# Editing an antibody against a Sphingomonas DUF86 protein

The target is a DUF86 domain-containing protein from Sphingomonas, possibly just one domain of it: MSSDRVTTRLQDIVDNADWIAEYLGDYDLERFRRDRKTADAVERCLARISEAIVQIGPEEATRVGIVLPWHDVRSLGNRLRHEYRRINRSMIFETARNDIPALRQTALKALEN

The starting antibody Fv, numbered sequentially along each chain: VH: DVQLQESGPSLVKPSQTLSLTCSVTGDTSKVAHLSWIRKFPGNRLEYMGYVNPFGSSVYNPSLKSRISITRDTSKNQYYLDLNSVTTEDTATYYCANFDLDYWGQGTLVTVSA VL: DIVLTQSPATLSVTPGNSVSLSCRASQSIDDDLHWYQQKSHESPRLLIKFASELESGIPSRFSGSGSGTDFTLSINSVETEDFGMYFCQQDYSTIYTFGGGTKLEIK

Modelled complex:
Amino acid sequence: MSSDRVTTRLQDIVDNADWIAEYLGDYDLERFRRDRKTADAVERCLARISEAIVQIGPEEATRVGIVLPWHDVRSLGNRLRHEYRRINRSMIFETARNDIPALRQTALKALEN
Amino acid sequence: DVQLQESGPSLVKPSQTLSLTCSVTGDTSKVAHLSWIRKFPGNRLEYMGYVNPFGSSVYNPSLKSRISITRDTSKNQYYLDLNSVTTEDTATYYCANFDLDYWGQGTLVTVSA
Amino acid sequence: DIVLTQSPATLSVTPGNSVSLSCRASQSIDDDLHWYQQKSHESPRLLIKFASELESGIPSRFSGSGSGTDFTLSINSVETEDFGMYFCQQDYSTIYTFGGGTKLEIK
């Protein structure tokens, strides 16, 4: 029962990570900053990934190999979902470019087992 | 109601590594990214970099070969290591959240033979 | 690096008078400019975010204006607790930078 839920959330991580890679393409930060539509789309994908991790929970995330600081991921997700002020675009870009590919691989590995 | 508190040595010798800890208490949901900033004698502020919820760090290029910003996944603690210090690294060191609206009290580190 | 140039370096004022502090960016940073106050032996305190948004709990005598490259912090009727250092800061780029500061002191 919970295993099926975890599988669905892991697939959400992989799918949204793939969309981020597609949206970013070969953009640098300067182009990303000027393209509000792409920035908003990437931000939405990050929010979905954060929610998927929160839904998995810290115990199940550890069992499947996702070892992340729970409070920091939850805080980021809360900011992305509930904060009505501007989100820093360089933070979105750096996270999307530098962290999401590794998370995707971890989630993909967990799905294959 | 979040509190940030820096701790570590107040005196470090040239060529050694400066190591500081930032402890976050209270409403830890206010902190997702953790930044380090320093203030030199003469009131110049320098942003040093941050660590994000995924454990990746972004550093000021002026420090990139000497700096490490990390966190403990099991605690609300964050670390600054600055290698090969000189007297020009004498400063008050602050930790703060990403938006720089919550700051620690600061800790003066003197680098002297 | 985005350089923020603050002027004047020092501003002497009699309490009750009004002042304006300048921050100029080396390139357009839209409204990604924030103002901080730092009193002796204290940590920086956020006053104004996004050039003109007053931070919660900050007295209404503080205000900010500008966009692009030229920014101003205004203090209407300076009070004795307002003396100290004032810094501008940009978060337009990945690595934040600060202005050199303006010292507000009693005349």

All structures and binding effects here are a model's predictions, not measurements.

## Design 1

The edit was heavy Ala32Lys, in CDR-H1, where alanine rested against target Ser75 and Leu76. Predicted binding was greatly reduced, and the model could not place the antibody reliably. A long, positive side chain probably suited this spot poorly, with target Arg79 nearby.

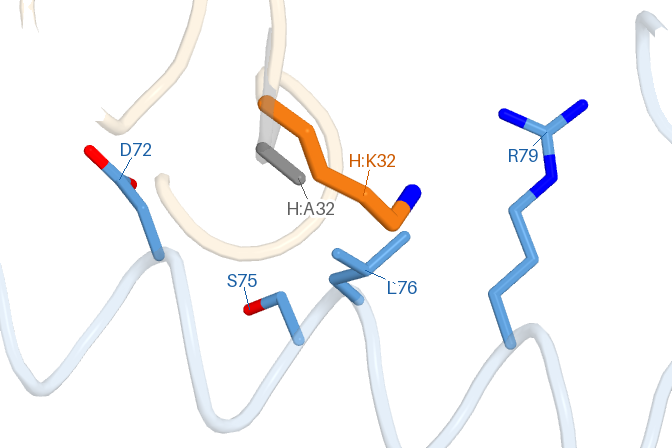
Heavy Ala32Lys beside target Ser75, Leu76 and Arg79, with the old side chain gray, the new one orange and target residues blue. Each close-up shows one of several predicted models, with close polar atoms joined by dashes; the description keeps to bonds found in a majority of the models.

## Design 2

Heavy Phe54Val replaced a CDR-H2 ring that touched target Leu68, Leu76, Thr95 and Asp99. This design ranked far below the start and had no dependable binding position. Valine is hydrophobic too, but presumably too short to span that patch.

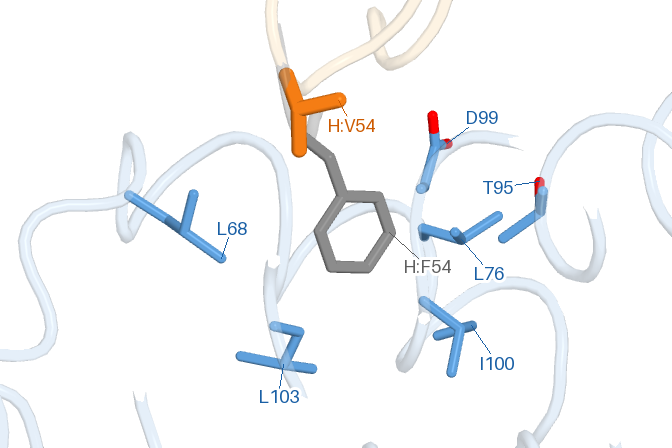
Heavy Phe54Val with target Leu68, Leu76, Thr95 and Asp99.

## Design 3

Next came heavy Asn52Asp + heavy Phe54Trp + light Phe50Leu. Asn52 had hydrogen-bonded to target Asp99, Phe54 had covered the patch around target Leu68, and Phe50 had lain against target Arg86.

By the model, the antibody was much less likely to bind, and its placement was uncertain. The new aspartate may have repelled target Asp99, or tryptophan may have been too bulky; the edits could not be separated.

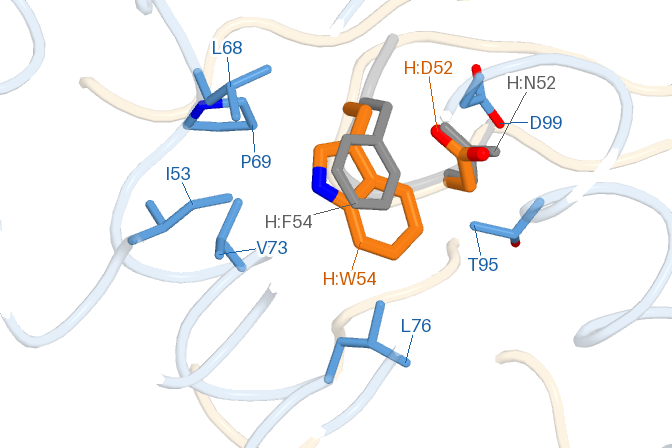
Heavy Phe54Trp + heavy Asn52Asp, overlaid on the earlier pose, near target Leu68, Leu76 and Asp99.

## Design 4

Heavy Pro53Lys changed a CDR-H2 residue nestled against target Asp72, Val73 and Leu76. The edit was predicted to be very harmful, leaving no convincing complex. Despite the nearby acid, this snug, partly hydrophobic site probably could not accommodate a long, charged side chain.

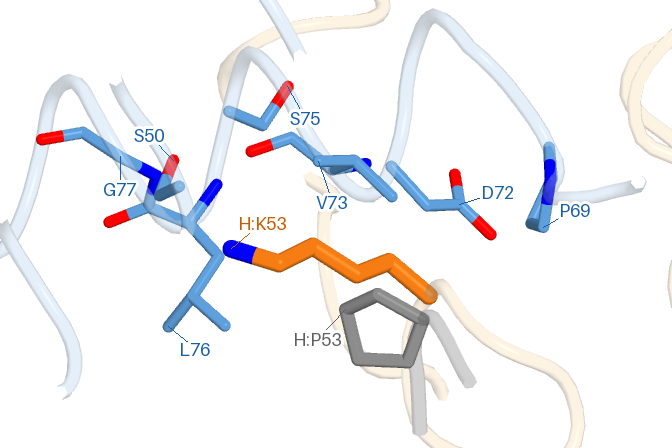
Heavy Pro53Lys, overlaid on the earlier pose, with target Asp72, Val73 and Leu76.

## Design 5

This design combined heavy Phe98Trp + heavy Asp99Glu + light Phe50Val. In CDR-H3, Phe98 had touched target Asn88 and Met91, and Asp99 had formed a salt bridge with target Arg79. Light Phe50 had contacted target Arg86.

Predicted binding was essentially unchanged, so the edits were not kept. Trp98 met target Arg79 and Met91, Glu99 preserved the salt bridge, and Val50 still reached target Arg86. Heavy Tyr50 and light Tyr96 also picked up target Met91. Keeping each residue's basic chemistry seemed to be enough.

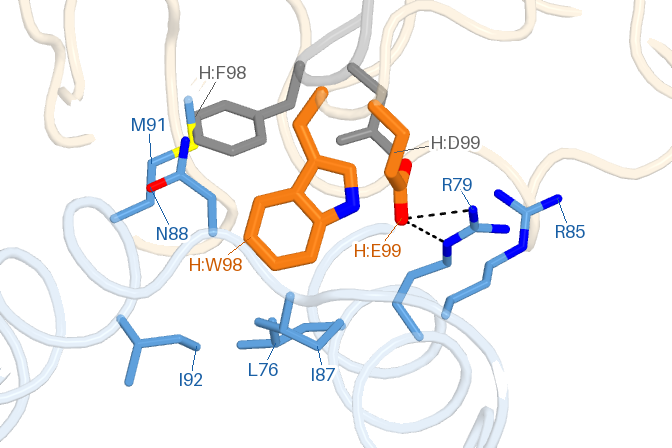
Heavy Phe98Trp + heavy Asp99Glu around target Arg79, Asn88 and Met91.

## Design 6

The edits were heavy Ser29Asp + heavy His33Asp + light Tyr92Lys. Ser29 had made a backbone hydrogen bond to target Ser75, and His33 had touched target Met91. Tyr92, in CDR-L3, had lain along target Arg33 and made a backbone hydrogen bond to it.

The design ranked much lower, with no trustworthy pose. An acid beside methionine and a lysine beside arginine were both plausible causes.

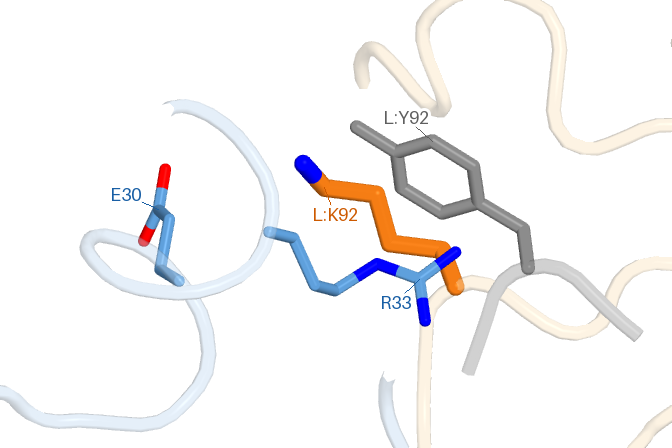
Light Tyr92Lys near target Glu30 and Arg33.

## Design 7

Heavy Pro53Asp + heavy Phe98Thr + light Phe50Leu altered the residues touching, respectively, the target's Asp72–Leu76 stretch, its Asn88 and Met91, and its Arg86.

Predicted binding fell sharply, and the model found no clear way to dock the antibody. Asp53 may have repelled target Asp72, while threonine would have offered target Met91 less hydrophobic surface.

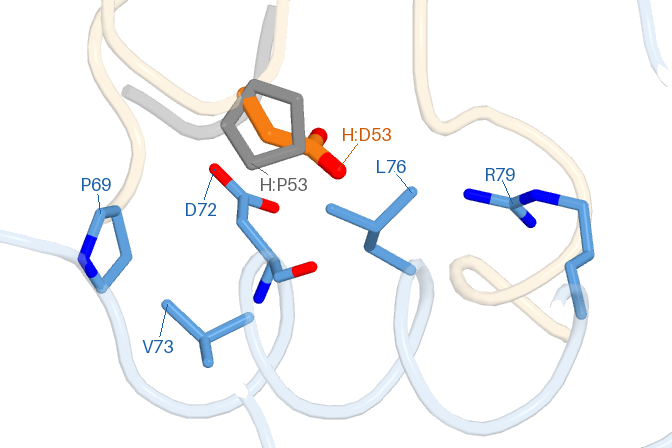
Heavy Pro53Asp with target Asp72, Val73 and Leu76.

## Design 8

Here the edits were heavy His33Val + light Asp31His + light Thr94His. The old residues had contacted target Met91, Arg86 (through a salt bridge) and Glu94, respectively.

The modelled interface deteriorated badly, and the antibody shifted. Val33 and His31 made no consistent contact, and His94 only grazed target Ser90. Light Asp32 also lost its salt bridge to target Arg86; losing both charge pairs there probably contributed.

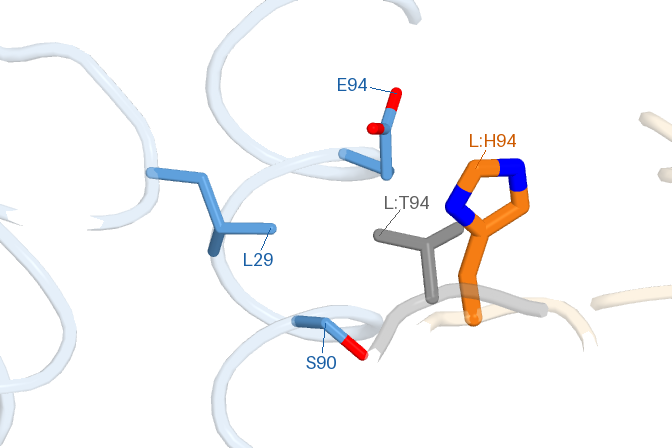
Light Thr94His near target Ser90 and Glu94.

## Design 9

In heavy His33Lys + heavy Phe54Leu + light Asp91Phe, the outgoing residues were the histidine against target Met91, the ring against target Leu68 and Leu76, and an aspartate with a backbone hydrogen bond to target Asn88.

The set was predicted to be strongly harmful. Lys33 reached target Glu94, Thr95 and Asp99, forming a salt bridge with the last, and Phe91 touched target Asn88. Leu54, however, ended up by target Ala102. The new salt bridge apparently could not make up for the abandoned hydrophobic contacts.

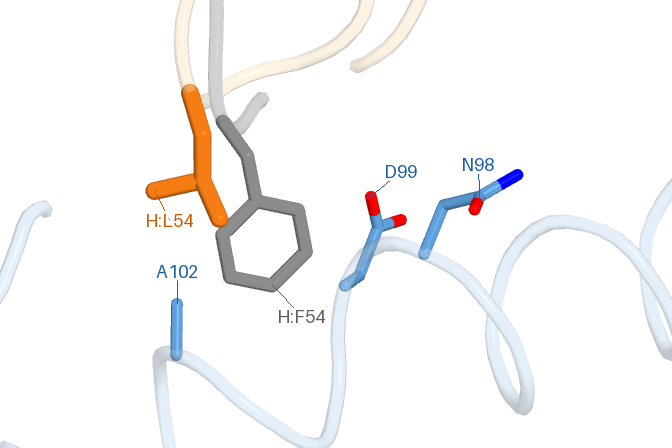
Heavy Phe54Leu, with the old binder overlaid on the new pose, near target Asn98, Asp99 and Ala102.

## Design 10

The next set was heavy Ser56Ala + light Tyr92Phe + light Ser93Ile. Ser56 had hydrogen-bonded to target Asp99, Tyr92 had held target Arg33, and Ser93 had brushed target Arg33 and Ser90.

Predicted binding was reduced. Phe92 kept both interactions with target Arg33, and Ile93 remained peripheral. Ala56 could not donate a side-chain hydrogen bond to target Asp99, a plausible cost even though light Glu53 gained a salt bridge to target Arg85.

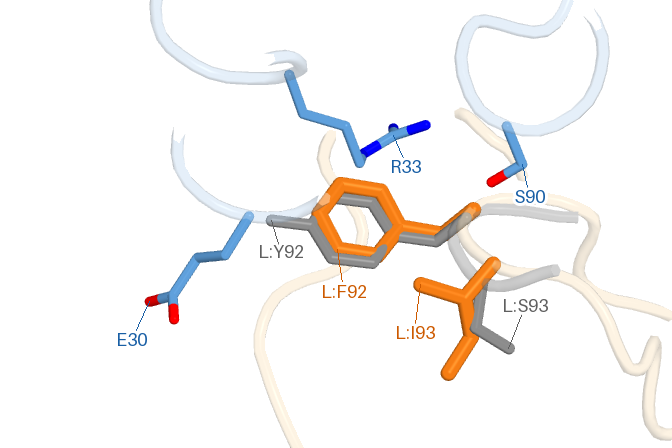
Light Tyr92Phe + light Ser93Ile near target Glu30, Arg33 and Ser90.

## Design 11

This design carried heavy Ala32Glu + heavy Pro53Val + heavy Gly55Leu. Ala32 had touched target Ser75 and Leu76, Pro53 had touched target Asp72, Val73 and Leu76, and Gly55 had made no lasting contact.

Predicted binding improved, making this the best design so far, and all three edits were carried forward. Glu32 formed a salt bridge with target Arg79, Val53 stayed against target Asp72, and Leu55 reached target Leu68 and Pro69. Light Glu53 replaced light Asp32 as a partner for target Arg86, while heavy Ser29 lost its hydrogen bond. The added charge pair and hydrophobic contact could both have helped, but no edit was tested alone.

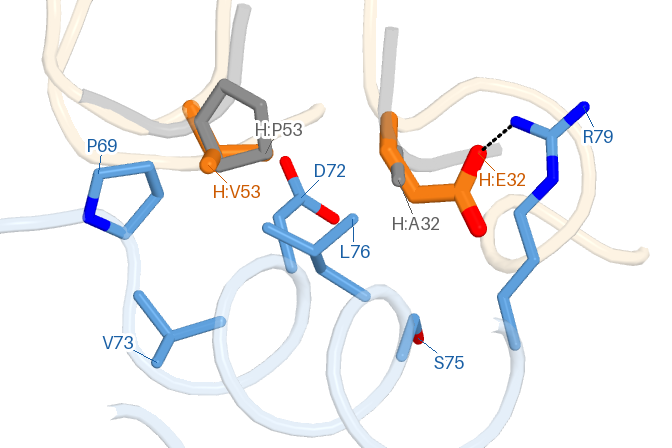
Heavy Pro53Val + heavy Ala32Glu with target Asp72, Ser75, Leu76 and Arg79.

## Design 12

Light Asp31Asn changed a CDR-L1 residue that formed a salt bridge with target Arg86. It ranked lower than the best design so far. Asn31 made no stable target contact, and since the two side chains are similar in size, the negative charge was probably what mattered.

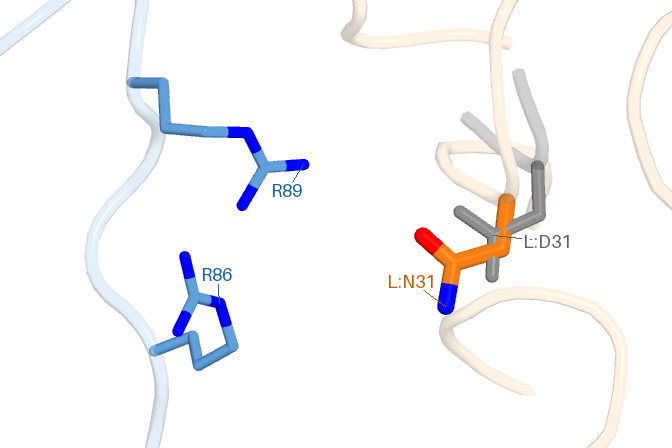
Light Asp31Asn near target Arg86 and Arg89.

## Design 13

Heavy Ser56Tyr + light Asp91Thr + light Ser93Asn replaced two residues hydrogen-bonded to target Asp99 and Asn88, respectively, and one that skimmed target Arg33 and Ser90.

The model judged binding much less likely. Tyr56 leaned on target Asn98 and Asp99 without the hydrogen bond, Thr91 made a backbone bond to target Asn88, and Asn93 bonded to target Arg33. Light Thr94 moved from target Glu94 to Ser90. As in design 10, losing the Ser56 bond may have hurt, though with several new bonds forming, the contacts did not explain so large a drop.

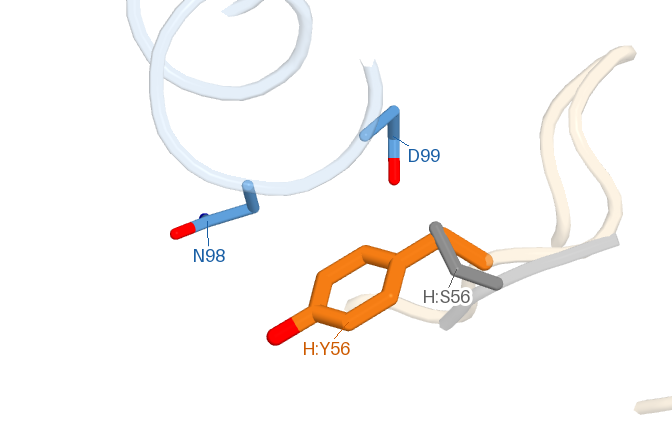
Heavy Ser56Tyr with target Asn98 and Asp99.

## Design 14

Heavy Phe98Leu swapped the CDR-H3 ring lying against target Asn88 and Met91. The edit was predicted to be helpful and was kept, giving a new best design so far.

Leu98 retained both contacts. Heavy Ser29 and Glu32 gained hydrogen bonds to target Ser75, and light Tyr96 gained one to target Asn88, although heavy Phe54 lost touch with target Leu76. Leucine may have let neighboring loops settle better while staying hydrophobic.

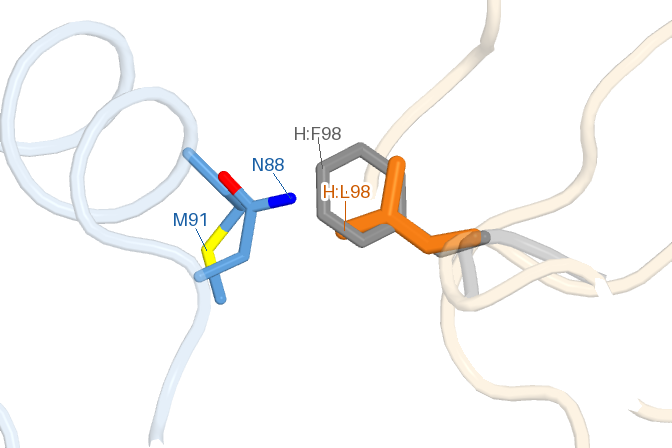
Heavy Phe98Leu with target Asn88 and Met91.

## Design 15

The edits were heavy Asn52Val + light Glu53Ser + light Tyr92His. Asn52 had hydrogen-bonded to target Asp99, and Glu53 had paired with target Arg86. Tyr92 had held target Arg33 and now also hydrogen-bonded to target Glu30.

The modelled interface deteriorated severely. Val52 touched target Glu94, Thr95 and Asp99 without a hydrogen bond, Ser53 lost contact, and His92 kept target Arg33 but not Glu30. Heavy Glu32 and Leu55 also lost contacts. Giving up several polar interactions likely outweighed the extra hydrophobic contacts made by heavy Val53 and Phe54.

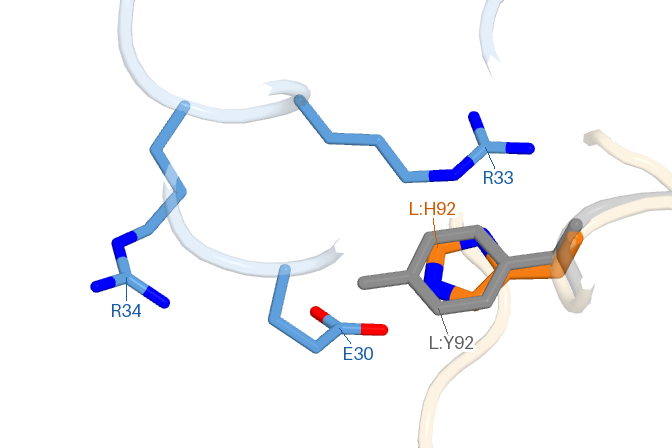
Light Tyr92His near target Glu30, Arg33 and Arg34.

## What this target wants from a binder

The best overall was design 14, carrying heavy Ala32Glu + heavy Pro53Val + heavy Gly55Leu + heavy Phe98Leu. It ranked far above the start, with a confidently predicted interface.

Its sequence: VH: DVQLQESGPSLVKPSQTLSLTCSVTGDTSKVEHLSWIRKFPGNRLEYMGYVNVFLSSVYNPSLKSRISITRDTSKNQYYLDLNSVTTEDTATYYCANLDLDYWGQGTLVTVSA VL: DIVLTQSPATLSVTPGNSVSLSCRASQSIDDDLHWYQQKSHESPRLLIKFASELESGIPSRFSGSGSGTDFTLSINSVETEDFGMYFCQQDYSTIYTFGGGTKLEIK

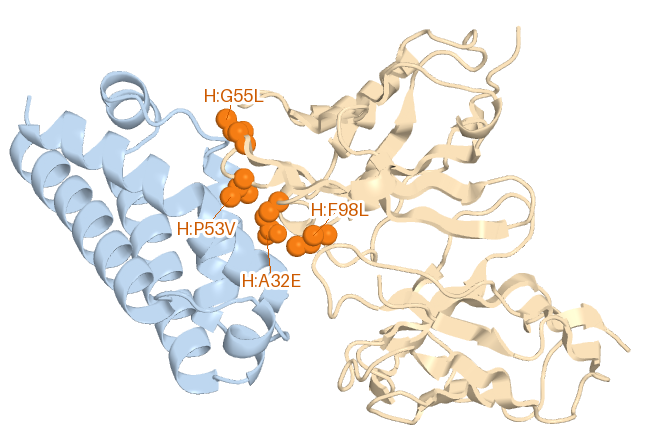
The final complex, with the target pale blue, the binder pale orange and side chains that differ from the start shown as orange spheres.

The predictions favor acids facing the target's arginines: heavy Glu32 and Asp99 at Arg79, light Asp31 and Glu53 at Arg86, and light Asp32 at Arg33. Light Tyr92 also lies along target Arg33 and bonds to Glu30, while heavy Arg71 pairs with target Asp72.

They favor hydrophobic side chains in the middle: a compact one at heavy 53, phenylalanine at heavy 54 and leucine at heavy 55 around target Leu68, and leucine at heavy 98 beside target Met91, which heavy His33 also touches. Target Asp99 appears to want small, neutral hydrogen-bond donors, namely heavy Asn52 and Ser56.

The model argues against lysine at heavy 32 or 53, valine at heavy 54, and removing the charge at light 31. Replacing heavy His33, Asn52 or Ser56, or light Tyr92, also fared poorly, but only ever alongside other edits, so those warnings are less certain.